Editing a nanobody against a sliding clamp domain

The target is a DNA polymerase III beta sliding clamp C-terminal domain-containing protein from Cyanophyceae: MIPKQSETSFSIDRLCLLSAIERVALLSAKESRMVKISIGQKNLTVSTEGKDIGSGKESVEIESLEGEPMDLAFNIKYLTDILRTTGSSKVCFLANKPLSPVIVRPDGAEKTIFLVVPMQPRA

The starting binder is a 126-residue nanobody: QVQLVESGGGLVQAGGSLRLSCAVSGRTLSTYNIGWFRQAPGKEREFVAGISGGGGLAYVADSAKGRFTISRDNAKNSVYLQMDSLKPEDTALYYCAAIRARPYAITMDSGAYAYWGQGTQVTVSS

Backbone model:
């Protein structure tokens, strides 16, 4: 169900985000199933759960932040599958409350909407 | 073979409500994503709302956001489109359509849907 409340949304380069997620996962040298995304005004930060100093943490520029900054967590495989599947150069994330489905909308003429349920991070 | 039958259309005054039903037979509803589309005379077929199989994740097009709700009842093998605050612009022939389920995705591309109902007319008078 898609809430009617105000939304947090932003646009981001698809391949930049995908590469950041893959890099953070690889550099952490752990079998993490979760990626944390901390959304700021002009950038978001990608990290894995239980991340140490600097290693496995990357920042990616975002565009058109609307609404409030927030933190989200996703299953790495689900999110990377979505990002690999669309062919668009950019994607828009639309999020409302924590743990509500997040819409990932490809930019341009693509007519498929992706929905991914956020995970609840342990700490 | 999947068969889809729409019902619940009719004439309603602006501001009113209708509930459309899409009865699915031949196969289990949970293995399909169901989309509602509409086509007004002289216009292209337009996506209205979709609901994923299994998980029941739903998306409503921006033109109907806040006014329409899509839901499913697996026991009755049916999908519903609740239409509130209807406007004359909602006047159209409404179709339900089915495509094999994808857990993360709802497509708005009518050409991707394999199975279609015959449609139910919704007419909203001003």
């Amino acid at each position: 169900m898609i809430p009617k409340q105000s939304e947090t949304s932003f646009s981001i380069d698809r391949l930049c985000l995908l590469s950041a997620i893959e890099r953070v996962a690889l550099l952490s040298a752990k079998e993490s199933r979760m990626v944390k995304i901390s959304i700021g005004q002009k950038n978001l930060t990608v990290s894995t759960e239980g991340k140490d100093i600097g290693s496995g943490k990357e920042s990616v520029e975002i565009e058109s932040l609307e609404g409030e900054p927030m933190d989200l967590a996703f299953n790495i495989k689900y999110l990377t599958d979505i990002l690999r599947t669309t062919g668009s150069s950019k994607v828009c994330f639309l999020a409302n409350k924590p743990l509500s489905p997040v819409i990932v909308r490809p930019d341009g003429a693509e007519k498929t909407i992706f929905l991914v349920v956020p995970m609840q991070p342990r700490a | 073979q999947v068969q889809l039958v729409e019902s619940g259309g009719g004439l309603v005054q602006a501001g009113g409500s209708l509930r459309l039903s899409c009865a699915v037979s031949g196969r289990t509803l949970s293995t399909y994503n169901i989309g509602w589309f509409r086509q007004a005379p002289g216009k292209e077929r337009e996506f209205v709302a979709g609901i994923s199989g299994g998980g029941g994740l739903a998306y409503v097009a921006d033109s109907a956001k806040g006014r329409f709700t899509i839901s499913r009842d697996n026991a009755k093998n049916s999908v519903y489109l609740q239409m509130d605050s209807l406007k004359p612009e909602d006047t159209a022939l409404y179709y339900c359509a089915a495509i094999r389920a994808r857990p993360y995705a709802i497509t708005m591309d009518s050409g991707a849907y394999a199975y279609w109902g015959q449609g139910t007319q919704v007419t909203v008078s001003s």

The site spans a target strand from Thr112 to Val116, the flanking Lys111 and Val117, nearby Pro101, Ile103 and Arg105, and a helical patch including Tyr78 and Ile82. The binder's CDR3 lies along the strand, with CDR2 beside it. Numbering is sequential along each chain and follows no antibody scheme. Every structure and outcome here is a computer prediction, and none comes from an experiment.

Round 1 makes A105L in CDR3, where the binder's alanine rests against the target's Phe114. The variant ranks worse than the starting design, which remains the current lead. Its placement on the target is uncertain, so the contacts offer no explanation.

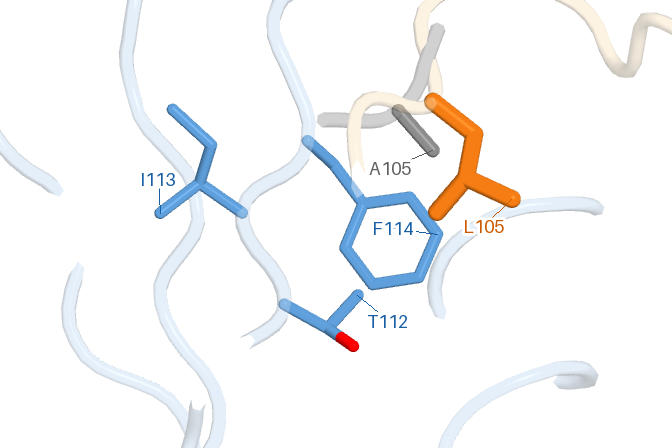
A105L near the target's Thr112, Ile113 and Phe114, with the old side chain gray, the new one orange and target residues blue. Here and below, any dashes link polar atoms that lie close in one sampled model; the text goes by what most predictions agree on, which may be fewer bonds.

Round 2 tries D109P, replacing a CDR3 aspartate that leans on the target's Lys111. This ranks far worse, with no reliable binding mode predicted. Proline restricts the backbone and lacks an amide hydrogen, so it may distort the loop beside the strand.

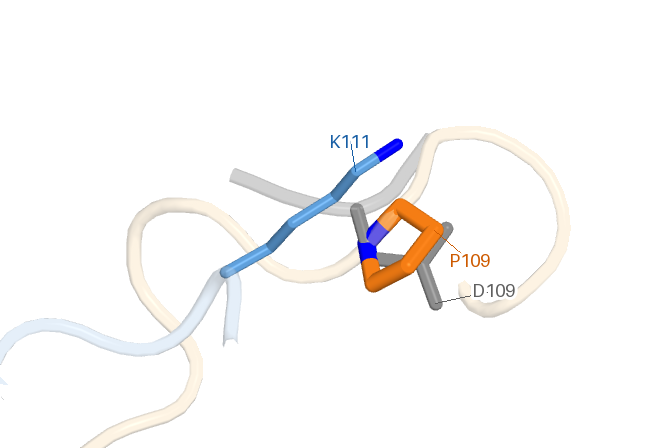
D109P, overlaid on the earlier design's pose, beside the target's Lys111.

In round 3 the edit is M108D. The binder's Met108 forms a backbone hydrogen bond with the target's Lys111 and lies against Lys111 and Ile113. The design ranks far worse and cannot be placed with confidence. Aspartate probably makes a poor partner for Ile113 and the hydrocarbon stem of the lysine, despite the lysine's positive tip.

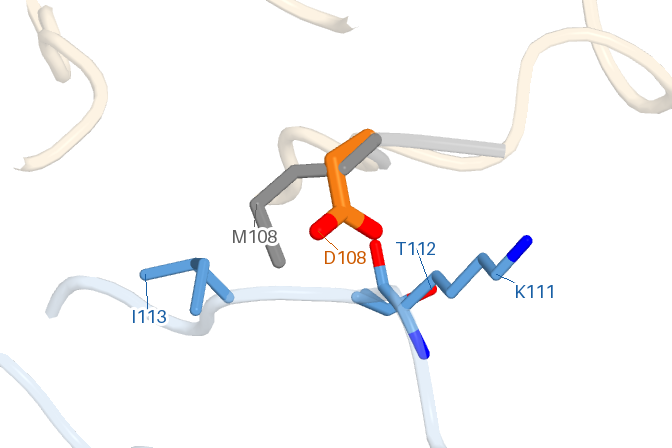
M108D, overlaid on the earlier design's pose, with the target's Lys111, Thr112 and Ile113.

Round 4 replaces the same methionine, against Lys111 and Ile113, through M108L. The variant ranks better and becomes the current lead. Leucine keeps the backbone bond and the same neighbors, so the contacts alone do not explain the gain. It may cover this nonpolar patch with less flexibility to lose on binding.

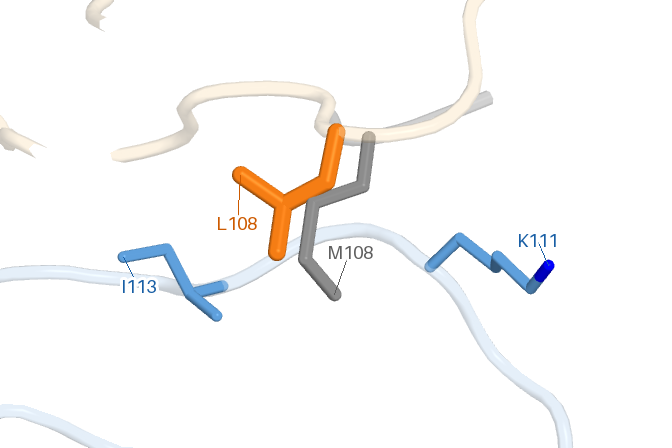
M108L with the target's Lys111 and Ile113.

Round 5 makes I106L in CDR3. The binder's Ile106 pairs its backbone with the target's Ile113 and touches Leu115. Although the two side chains are isomers, the result ranks far worse. No dependable pose emerges, leaving the cause open.

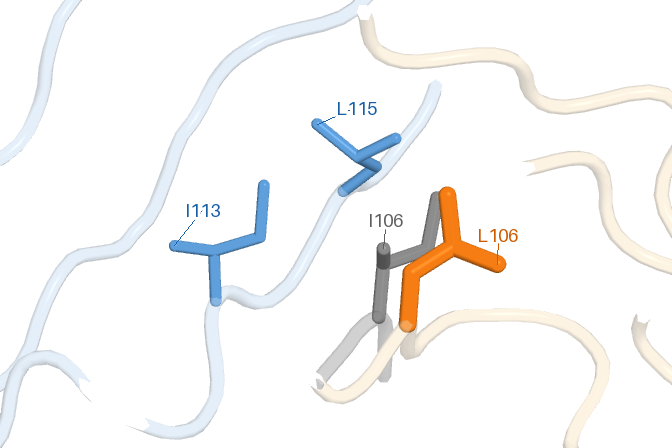
I106L near the target's Ile113 and Leu115.

Round 6 tests L108V, shortening the binder leucine that meets the target's Lys111 and Ile113. It ranks worse, so leucine stays. Valine retains both neighbors and the backbone bond, but plausibly covers them less fully. The position seems to want reach as well as nonpolar character.

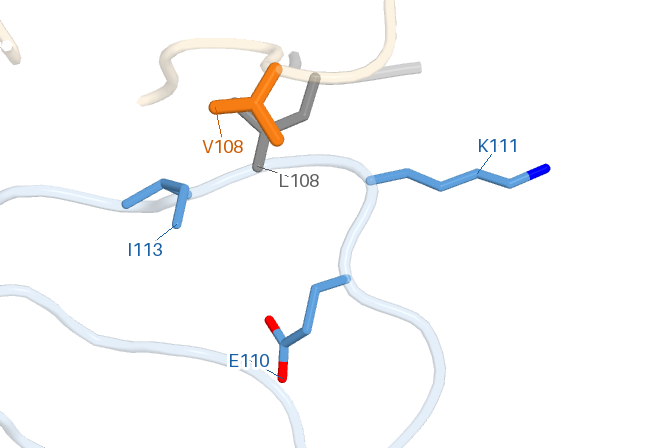
L108V with the target's Glu110, Lys111 and Ile113.

Round 7 moves to CDR2 with S52L, at a serine that has no consistent contact with the target. This design ranks better and takes over as the current lead. Leu52 reaches the target's Leu115. The binder's Leu57 also gains contact with Val117, and its Thr107 recovers a hydrogen bond to the Lys111 backbone seen in the starting design. The longer side chain likely fills a nonpolar gap and helps seat both loops.

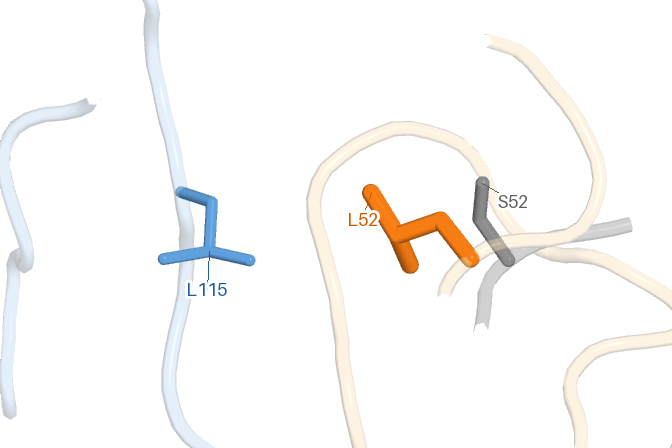
S52L beside the target's Leu115.

Round 8 combines Y104F and I106L in CDR3. The binder's Tyr104 touches the target's Tyr78, Asp81 and Ile82, hydrogen-bonds to Asp81 and pairs its backbone with Leu115. Ile106 touches Ile113 and Leu115, with its backbone bonded to Ile113. Together the edits rank better, and both enter the current lead.

Phe104 gives up Asp81, keeps Tyr78 and Ile82, and adds Phe114, suggesting that a ring without a hydroxyl settles well into this nonpolar pocket. Both backbone bonds survive, though Leu106 loses the side-chain contacts. Neither edit can take the credit alone. I106L fared badly in round 5, so its effect apparently depends on its surroundings, which now include Leu52 and Phe104.

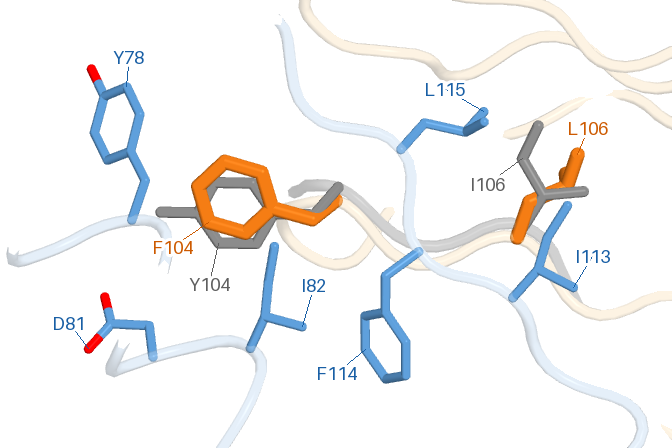
Y104F and I106L with the target's Tyr78, Asp81, Ile82, Ile113, Phe114 and Leu115.

Round 9 reverses a charge with D109R, where the binder's aspartate lies against the target's Lys111. The ranking is about the same, and the edit is not kept. Arginine only grazes the lysine, while the binder's Leu57 picks up Val116. Charge seems to matter little here, which fits a backbone explanation for the proline result.

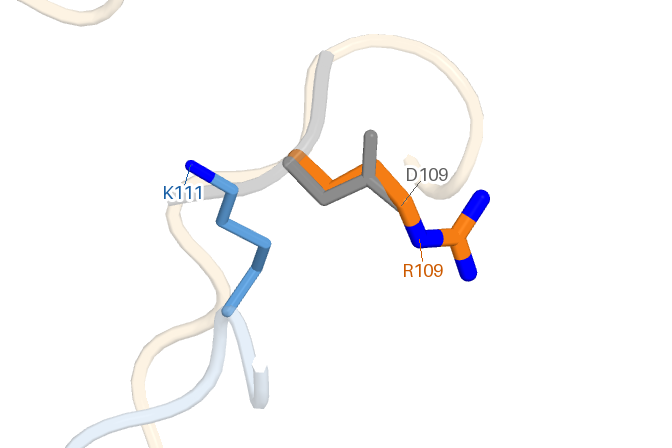
D109R beside the target's Lys111.

Round 10 makes T31S in CDR1, at a threonine with no lasting target contact. The variant ranks level with the current lead, which stands. Serine is equally uninvolved, so the lost methyl group probably has little bearing on the interface.

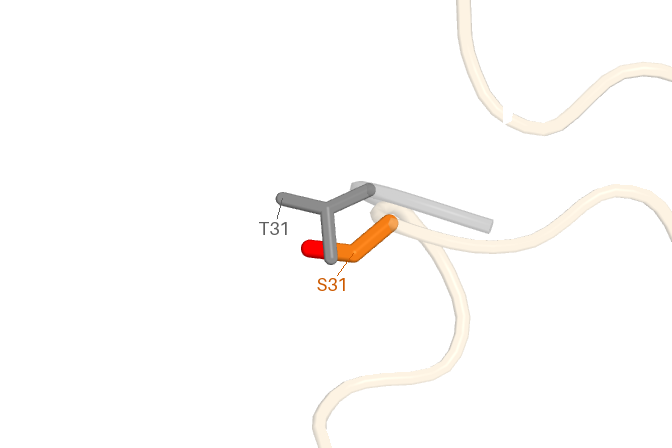
T31S, with no target residue close enough to be drawn.

Round 11 pairs A58P with A105L. The binder's Ala58, in CDR2, just brushes the target's Leu115, and Ala105 rests on Phe114. There is no real change in rank, and neither edit is retained. Pro58 remains marginal, Leu105 touches Thr112 as well as Phe114, and the binder's Phe104 adds Val116. Leucine at 105 appears tolerable in this setting, unlike in round 1, but the added contacts bring no net benefit.

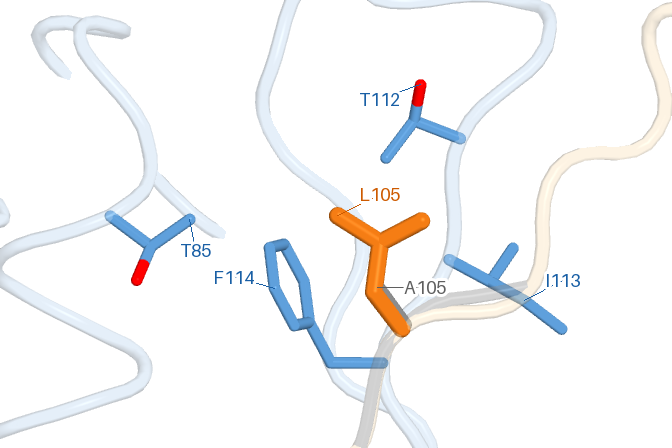
A105L with the target's Thr85, Thr112, Ile113 and Phe114.

Round 12 makes L57F, at a CDR2 leucine spanning the target's Pro101, Leu115 and Val117. The design ranks far worse. Phe57 keeps Pro101 and Leu115 but loses Val117. Elsewhere in the binder, Leu52 parts from Leu115, and Phe104 from Ile82 and Phe114. The bulky, rigid ring likely pushes both loops out of their fit.

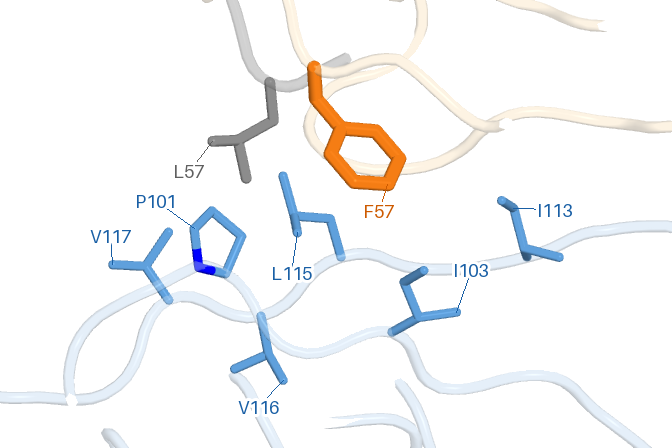
L57F with the target's Pro101, Ile103, Ile113, Leu115, Val116 and Val117.

Round 13 introduces R102E in CDR3, where the arginine only skims the target's Thr85 and Thr112. The rank holds about steady, and arginine stays. Glutamate makes no regular contact, though the binder's Leu57 gains Val116. This position is probably too peripheral for its charge to matter.

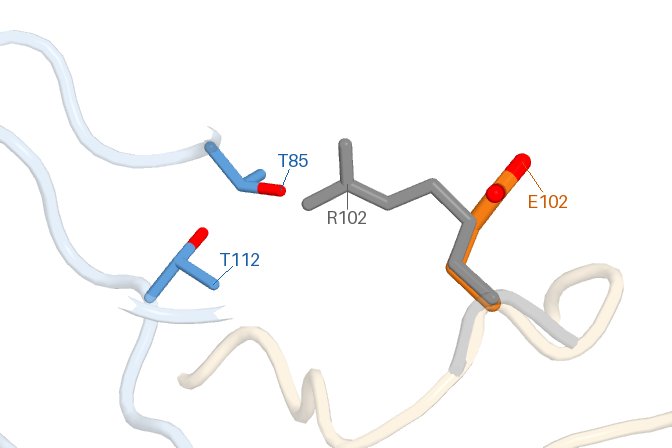
R102E near the target's Thr85 and Thr112.

Round 14 tries L106K, at the binder leucine whose backbone bonds to the target's Ile113. It ranks far worse, and the prediction settles on no trustworthy pose. A charge close to the nonpolar Ile113 and Leu115 may be costly to shield from water, disrupting the strand pairing.

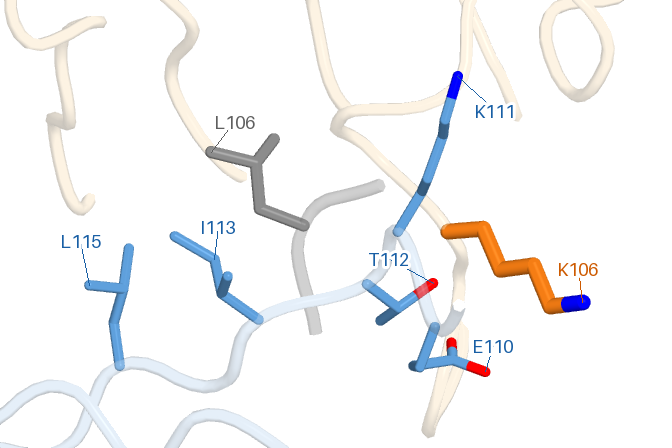
L106K, overlaid on the earlier design's pose, with the target's Glu110, Lys111, Thr112, Ile113 and Leu115.

Round 15 joins A105L with G111E, both in CDR3. The binder's Ala105 touches the target's Phe114, while its Gly111 has no stable contact. The pair ranks much like the current lead and is set aside. Leu105 again reaches Thr112 and Phe114, and the new glutamate stays clear of the target, suggesting that neither changes the fit much.

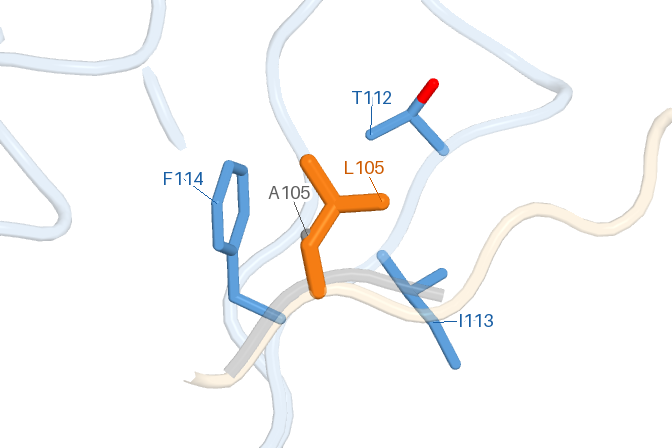
A105L with the target's Thr112, Ile113 and Phe114.

Round 16 combines N33S and A105L. The binder's Asn33, in CDR1, does not regularly meet the target, and Ala105 sits on Phe114. The variant ranks neither better nor worse and is not adopted. Ser33 remains uninvolved, Leu105 adds Thr112, and the binder's Leu57 adds Val116. Extra bulk at 105 again seems to be accommodated without reward.

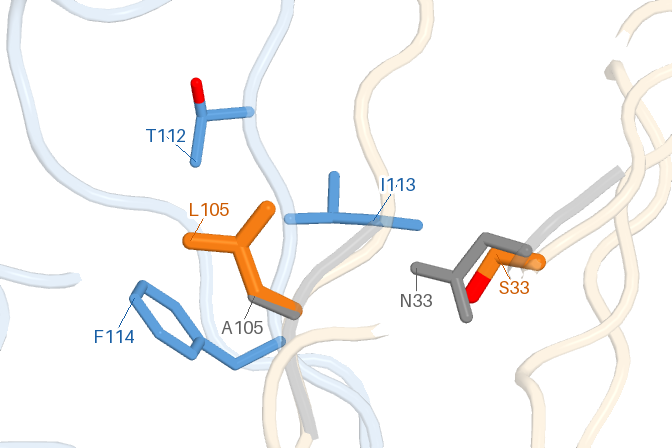
A105L and N33S, with the target's Thr112, Ile113 and Phe114.

Round 17 makes L57Q, at the binder leucine touching the target's Pro101, Leu115 and Val117. Its rank is essentially unchanged, so leucine remains. Glutamine preserves these contacts despite its polar tip. Set beside the phenylalanine result, this suggests that shape and flexibility matter more here than hydrophobicity.

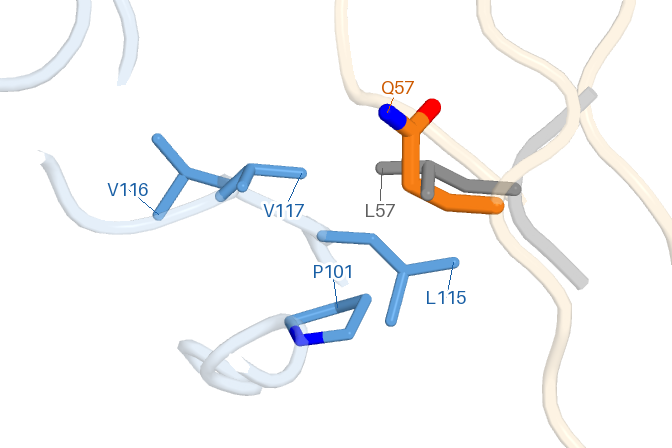
L57Q with the target's Pro101, Leu115, Val116 and Val117.

Round 18 tests F104A, removing the binder ring that meets the target's Tyr78, Ile82 and Phe114. The variant ranks worse and is dropped. Alanine keeps Ile82 and the backbone bond to Leu115 but loses both aromatic neighbors, probably leaving the pocket underfilled.

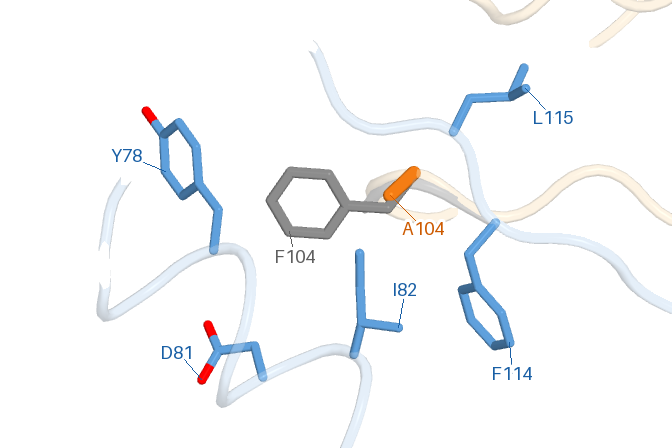
F104A with the target's Tyr78, Asp81, Ile82, Phe114 and Leu115.

The best design overall comes from round 8 and carries S52L, Y104F, I106L and M108L. It ranks far better than the start, and its interface is predicted with confidence: QVQLVESGGGLVQAGGSLRLSCAVSGRTLSTYNIGWFRQAPGKEREFVAGILGGGGLAYVADSAKGRFTISRDNAKNSVYLQMDSLKPEDTALYYCAAIRARPFALTLDSGAYAYWGQGTQVTVSS

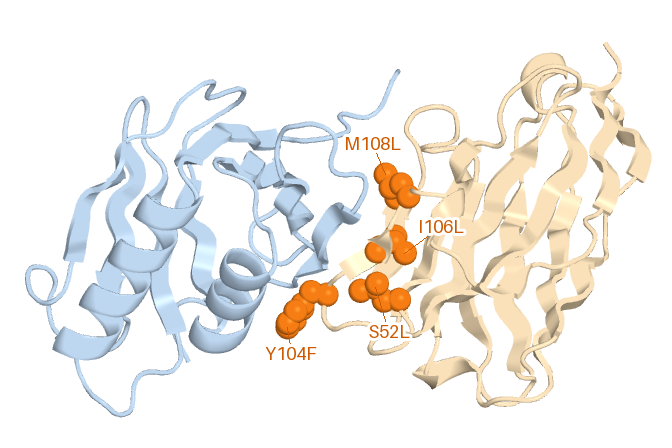
The whole final complex, with the target pale blue, the binder pale orange and the side chains that differ from the start as orange spheres.

Against this target, the predictions favor a CDR3 that pairs with the strand, with binder positions 104, 106 and 108 bonded through their backbones to the target's Leu115, Ile113 and Lys111, supported by the binder's Thr107. They favor an aromatic ring at 104, leucine at 108 and a nonpolar residue at 106, where leucine succeeds only alongside other edits. Alanine suffices at 105. In CDR2, leucine at 52 covers the target's Leu115, leucine or glutamine at 57 reaches from Pro101 to Val117, and Tyr59, never edited, lies against Ile103 and Ile113.

The predictions argue against lysine at binder position 106, aspartate or valine at 108, proline at 109, phenylalanine at 57 and alanine at 104. Charge reversals at 102 and 109 change little, so the modelled gains appear to come from well-fitted nonpolar side chains around an intact backbone pairing.